Interviewer: The target is a DUF1488 family protein from Rhizobium setariae: MEAHVRRLLNYEQHHTPVGSMVVRFYHSGDQIRCYVRQTLADETGDKIFPGEGLDPEVALRLAANRLQDHPDQPIYIELSEGIQWNPDWVEDTAT

The starting minibinder is: SERYALVAFNVKMARGGRMTDEAIRRLIARVERLIAAEGDPEDRRFLEEIRDLLRAELRRRAAQ

Structure prediction before any mutation:
Amino acid sequence: MEAHVRRLLNYEQHHTPVGSMVVRFYHSGDQIRCYVRQTLADETGDKIFPGEGLDPEVALRLAANRLQDHPDQPIYIELSEGIQWNPDWVEDTAT
Amino acid sequence: SERYALVAFNVKMARGGRMTDEAIRRLIARVERLIAAEGDPEDRRFLEEIRDLLRAELRRRAAQ
């Protein structure tokens, strides 16, 4: 049985498929916090899942859990202005 | 290879200006460990190219 590594992609407002799982990283004071949403055809009506103000690691794990029945679907990463990506937010499973 | 998809995403972030120098250095160290453990020559070559791209990015930033 092949182990599946979940892909991450950059979120791009007009190029992200409808139904995509997005983790948004935003500034909350001097901290980086996250929420998880699923895109809909009407972008102003995207479905935001419960749990805002999440730590990045927690948000990524929850997004993956919501996609557990669809291991081929990526998580889209949306970094608000000024946020730097930290690879350590994703637990490295490469050996 | 699919198992290195996360590495490729991280390189895209580094080259796009979305990673700090320190995060890039940590990523280089991780890639060097992957090179050391990789037995397949084609995958090892890919990882070496990634390492070289990340090193070049740090050199580019140092020259600014």

Designer: The structures and each replacement's effect on binding are computed, not measured.

Interviewer: The first step is L6Y, in the binder's first helix, where Leu6 rests against the target's Leu8 and Val90. What happens?

Designer: Predicted binding is weaker, so the starting design remains the current lead. Tyrosine keeps both contacts, reaches target Trp85 and hydrogen bonds to the backbone of Pro87. Those added contacts don't explain the loss.

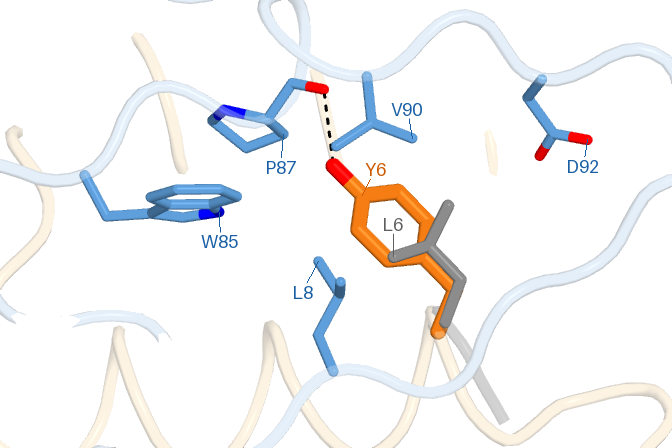
L6Y with target Leu8, Trp85, Pro87 and Val90, showing the old side chain in gray, the new one in orange and target residues in blue. Only one of the repeated predictions is pictured each time, with dashes for its possible hydrogen bonds; a bond that most other predictions lack is treated as absent in the text.

Interviewer: What about V7I? The binder's Val7, next along that helix, has no consistent contact with the target.

Designer: Predicted binding is about the same, and valine stays. Isoleucine finds no lasting partner either, which probably explains the indifference.

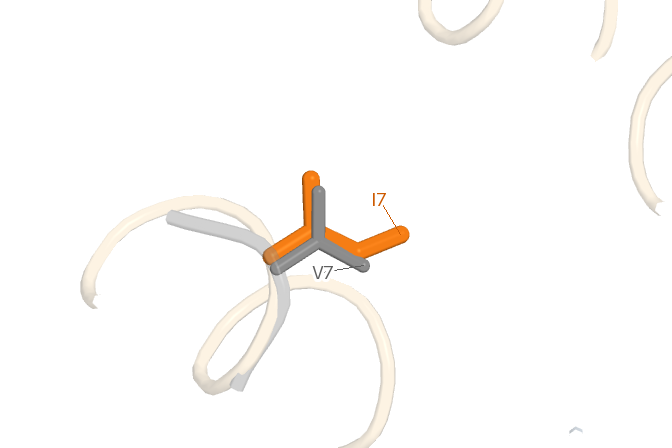
V7I, with no target residue near enough to be drawn.

Interviewer: Binder Asn10, also in the first helix, hydrogen bonds to target Trp85 and lies against Pro87. How does N10Q fare?

Designer: It is expected to be a weaker binder and is dropped. Glutamine keeps both interactions and adds packing against Trp85, while binder Ala23 meets target Pro87. The longer side chain may fit this space less comfortably.

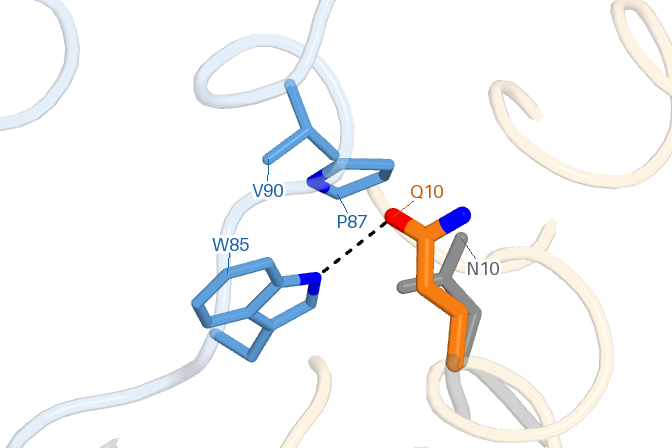
N10Q beside target Trp85, Pro87 and Val90.

Interviewer: And F9Q? From the same helix, Phe9 nestles among the target's Leu8, Leu9, Ile77 and Trp85.

Designer: Predicted binding is far weaker, so phenylalanine stays. The variant cannot be placed reliably on the target. A flexible, polar amide is probably a poor substitute for an aromatic ring on this hydrophobic patch.

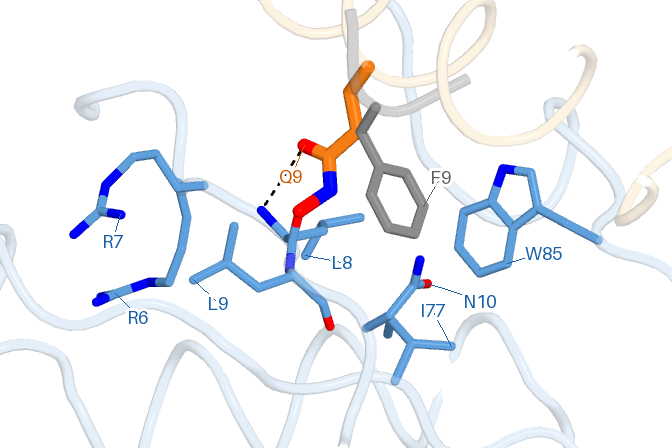
F9Q with target Leu8, Leu9, Ile77 and Trp85.

Interviewer: R3I changes a loop residue near the binder's N-terminus, where Arg3 has no regular partner on the target. Does it matter?

Designer: Yes, this variant is expected to be a weaker binder and is set aside. Isoleucine grazes target Ala94, and binder Ala5 settles against target Arg7, but binder Leu6 loses target Val90. That lost hydrophobic contact may outweigh the gains.

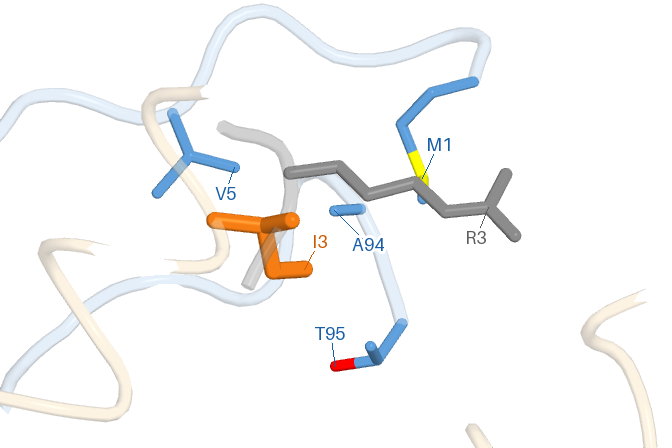
R3I near target Met1, Val5, Ala94 and Thr95.

Interviewer: Back at binder Asn10, with its contacts to target Trp85 and Pro87, what does N10R do?

Designer: It makes predicted binding far weaker, and the current lead stands. No dependable arrangement of the complex emerges. Arginine is long and charged, so, as with glutamine, I suspect a shortage of room.

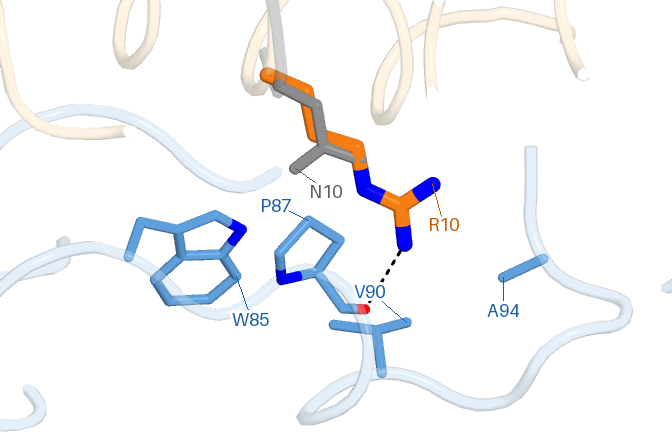
N10R with target Trp85, Pro87, Val90 and Ala94.

Interviewer: Next is M19E, in the loop after the binder's first helix. Met19 lies against target Trp85 and Pro87, and its backbone hydrogen bonds to Gln84.

Designer: This is expected to be a far weaker binder, so methionine stays. The variant's position on the target is uncertain. Glutamate would put a charge against two largely nonpolar rings, probably giving up water without compensation.

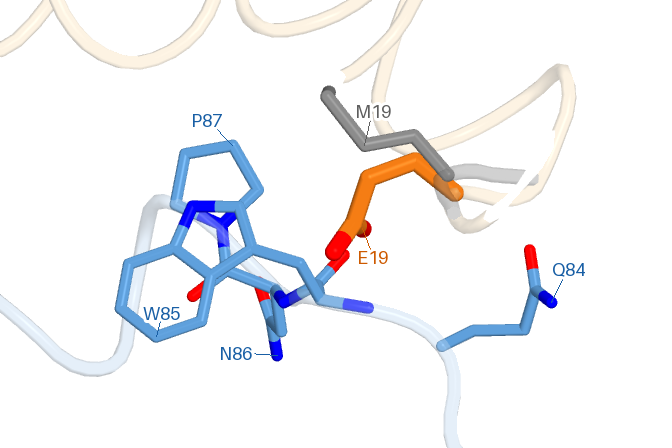
M19E laid onto the earlier design's pose, with target Gln84, Trp85, Asn86 and Pro87.

Interviewer: What of M13W? Met13, in the binder's first helix, touches target Leu79 and Trp85.

Designer: Predicted binding is far weaker, and the replacement is discarded. Tryptophan keeps both partners and adds target Asn10 and Ile77, while binder Lys12 and Arg30 reach target Asn10 and Thr93, respectively. The contacts don't account for the drop, though the bulky ring might strain the fit.

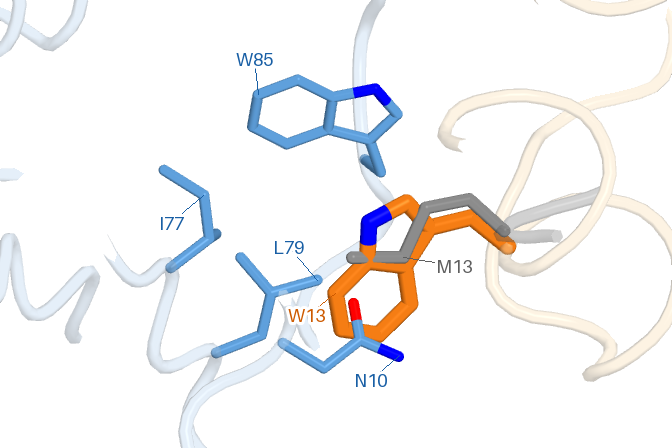
M13W among target Asn10, Ile77, Leu79 and Trp85.

Interviewer: In the binder's second helix, Arg26 hydrogen bonds to target Asn86 and forms a salt bridge with Asp88. What follows from R26K?

Designer: Little changes in predicted binding, and arginine is retained. Lysine loses the hydrogen bond but keeps the salt bridge, suggesting that the bond to Asn86 is dispensable.

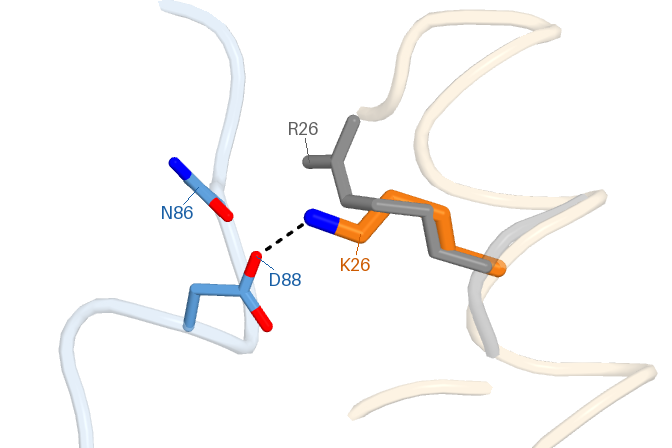
R26K with target Asn86 and Asp88.

Interviewer: And A5L, in the first helix? Binder Ala5 only brushes target Arg7.

Designer: It is expected to bind about equally well, so alanine stays. Leucine skims target Val5 and Arg7, probably burying too little surface to matter.

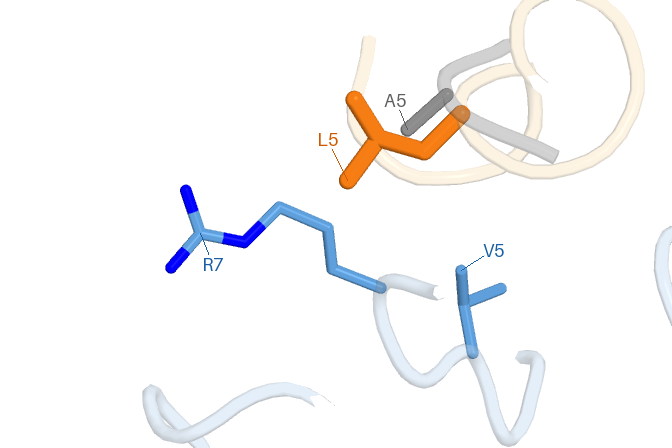
A5L near target Val5 and Arg7.

Interviewer: The binder's loop residue Arg18 leans on target Leu79, hydrogen bonds to the backbones of Ser80 and Ile83, and shares a backbone-to-backbone hydrogen bond with Trp85. How does R18L compare?

Designer: Predicted binding is roughly unchanged, and the current lead keeps arginine. Only the backbone bond to Trp85 survives, and binder Met13 also loses target Leu79. The main chain may matter more here than the side chain.

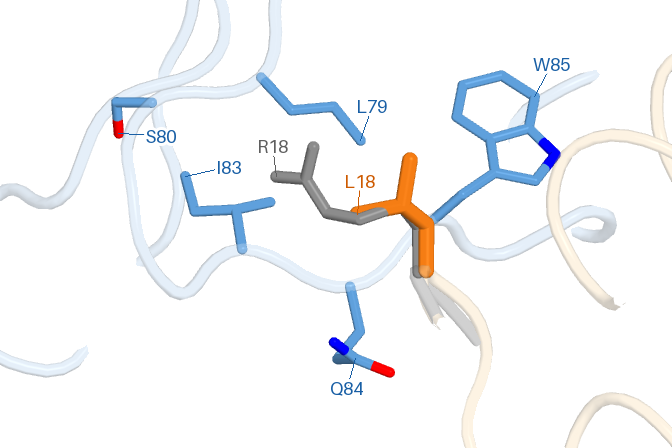
R18L with target Leu79, Ser80, Ile83 and Trp85.

Interviewer: What about L34M, where the binder's second helix meets target Thr95 through Leu34?

Designer: Predicted binding holds about level, so leucine stays. Methionine trades Thr95 for a faint contact with target Ala94, while binder Ala5 and Phe9 gain packing against target Arg7 and Asn10, respectively. This spot by the target's tail seems to accept either hydrophobic residue.

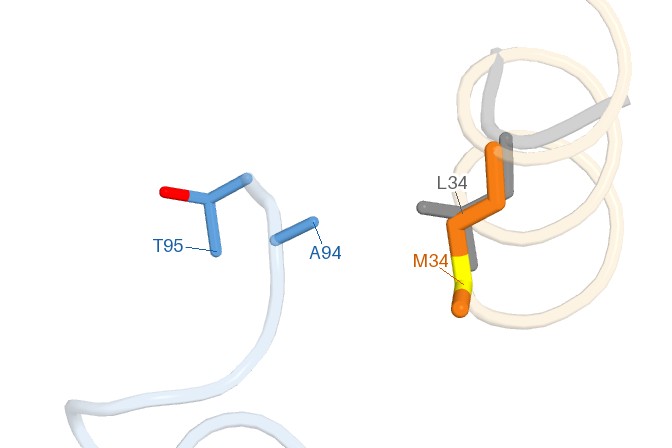
L34M beside target Ala94 and Thr95.

Interviewer: L6P returns to binder Leu6, against target Leu8 and Val90. What is the result?

Designer: It is expected to be a far weaker binder and is dropped. No trustworthy bound structure emerges. Proline lacks the backbone amide hydrogen used in helical bonding, so it may distort the first helix.

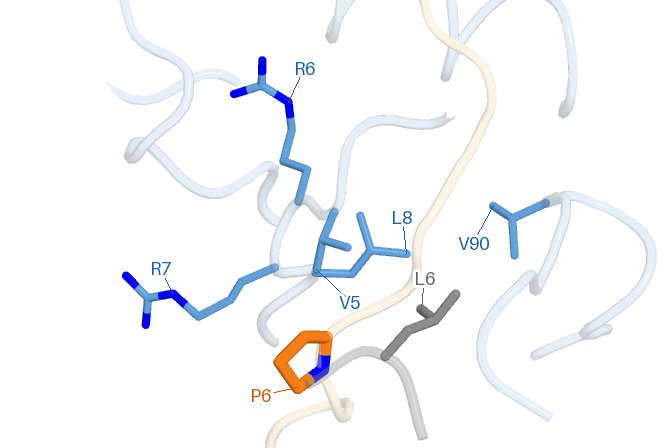
L6P with target Val5, Arg7, Leu8 and Val90.

Interviewer: And N10I, at the binder asparagine that bonds to target Trp85 and touches Pro87?

Designer: Predicted binding is far weaker, leaving the current lead in place. How this variant would sit is unclear. Isoleucine's side chain cannot hydrogen bond, and its branched shape may crowd the site.

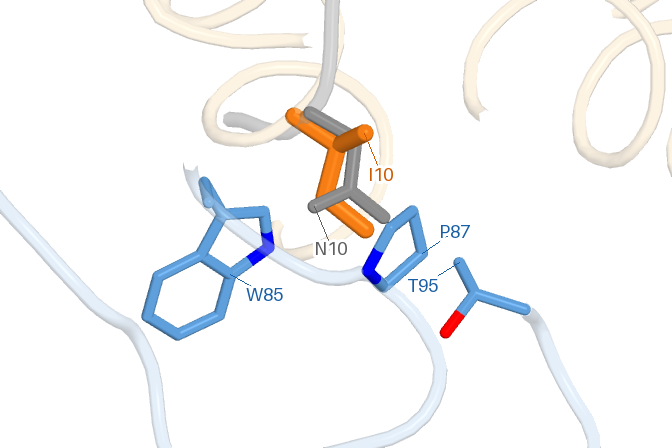
N10I with target Trp85, Pro87 and Thr95.

Interviewer: N10S replaces that same asparagine, with the same two target partners. How does it fare?

Designer: This is expected to be a stronger binder, and it becomes the current lead. Serine preserves the Trp85 hydrogen bond and the Pro87 contact. Binder Leu6 shifts from target Leu8 to Pro87, and Phe9 gains target Asn10. Meanwhile, binder Met13 loses target Leu79, and Gly17 loses its backbone bond to target Gln84. A smaller polar residue may let the helix seat better, consistent with the losses for glutamine, arginine and isoleucine.

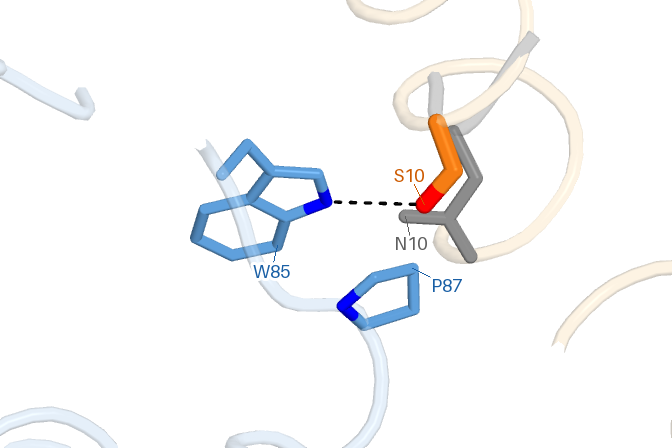
N10S beside target Trp85 and Pro87.

Interviewer: With serine in place, the next step is L6Y. Binder Leu6 now touches target Pro87 and Val90. What happens?

Designer: Predicted binding is stronger, making L6Y+N10S the current lead. Tyrosine lies against target His4, Leu8, Val90 and Asp92, and hydrogen bonds to Asp92. Binder Arg30 gains a hydrogen bond to the backbone of target Val90, and both it and binder Leu34 pick up target Thr95. The same replacement weakens predicted binding alongside binder Asn10, so its value depends on that neighbor, one helical turn away. Serine may allow the ring to turn toward Asp92.

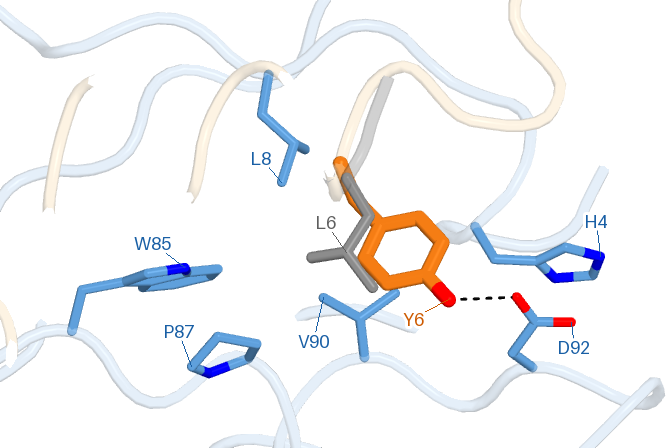
L6Y in the N10S design, with target His4, Leu8, Val90 and Asp92.

Interviewer: What does L27M do? Leu27, in the binder's second helix, rests on target Pro87.

Designer: Predicted binding is weaker, so leucine stays. Methionine touches the same proline, leaving the contacts uninformative, though its more flexible chain may cost more to hold still.

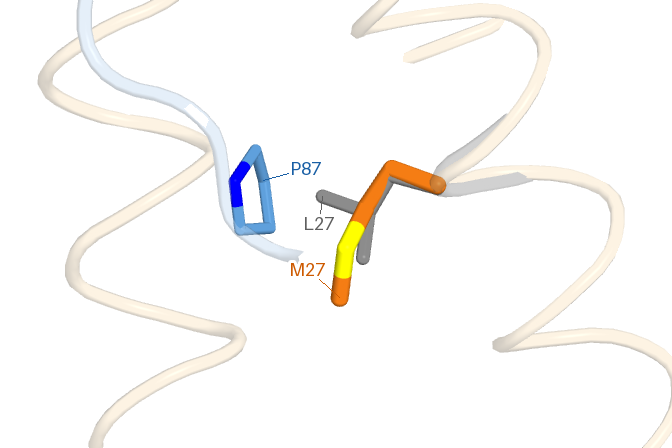
L27M next to target Pro87.

Interviewer: And I50A, in the binder's third helix, where Ile50 has no persistent target contact?

Designer: It is expected to bind about as well and is not carried forward. Alanine also stays clear of the target, which likely explains the result.

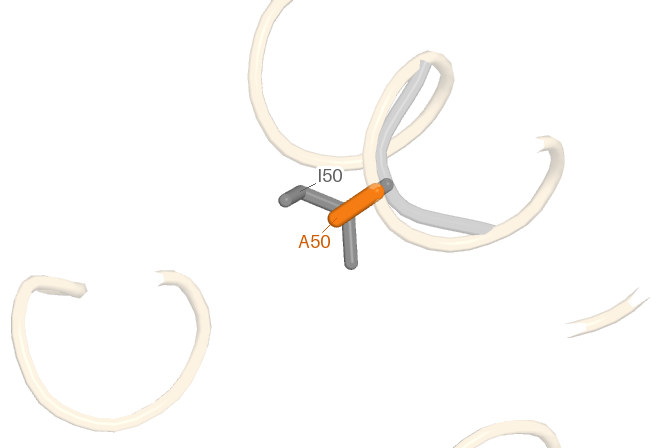
I50A, with no target residue close enough to show.

Interviewer: Which design comes out best overall?

Designer: L6Y+N10S, which is expected to be a far stronger binder than the start and has a confidently predicted interface. Its sequence is: SERYAYVAFSVKMARGGRMTDEAIRRLIARVERLIAAEGDPEDRRFLEEIRDLLRAELRRRAAQ

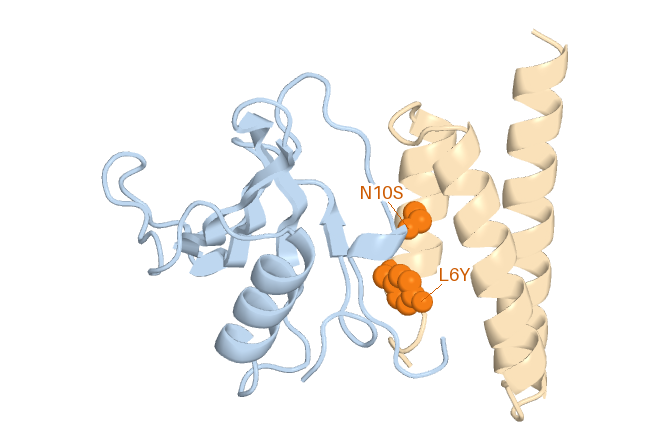
The whole final complex, with the target pale blue, the binder pale orange and the side chains changed by L6Y+N10S as orange spheres.

Interviewer: What does this target want from a binder?

Designer: The predictions favor close hydrophobic coverage of target Trp85, Pro87 and the neighboring strands. On the binder, that means aromatic Phe9 against target Leu8, Leu9, Ile77 and Trp85, methionines at 13 and 19 around Trp85, and leucine at 27 on Pro87. Position 10 does best with a small polar side chain, serine, bonding to Trp85. With that serine present, tyrosine is favored at 6, where it reaches target Asp92.

Around this core, the modelled backbone of binder residues 18 and 19 bonds to target Trp85 and Gln84. Binder Arg26 and Arg30 pair with target Asp88, and Arg3 with target Asp92, though lysine appears to serve equally at 26.

The predictions disfavor longer or branched nonpolar side chains at binder position 10, glutamine at 9, glutamate at 19, tryptophan at 13 and proline at 6, along with isoleucine at 3 and methionine at 27. They favor side chains that suit both the site and their neighbors, since extra contacts alone do not ensure stronger predicted binding.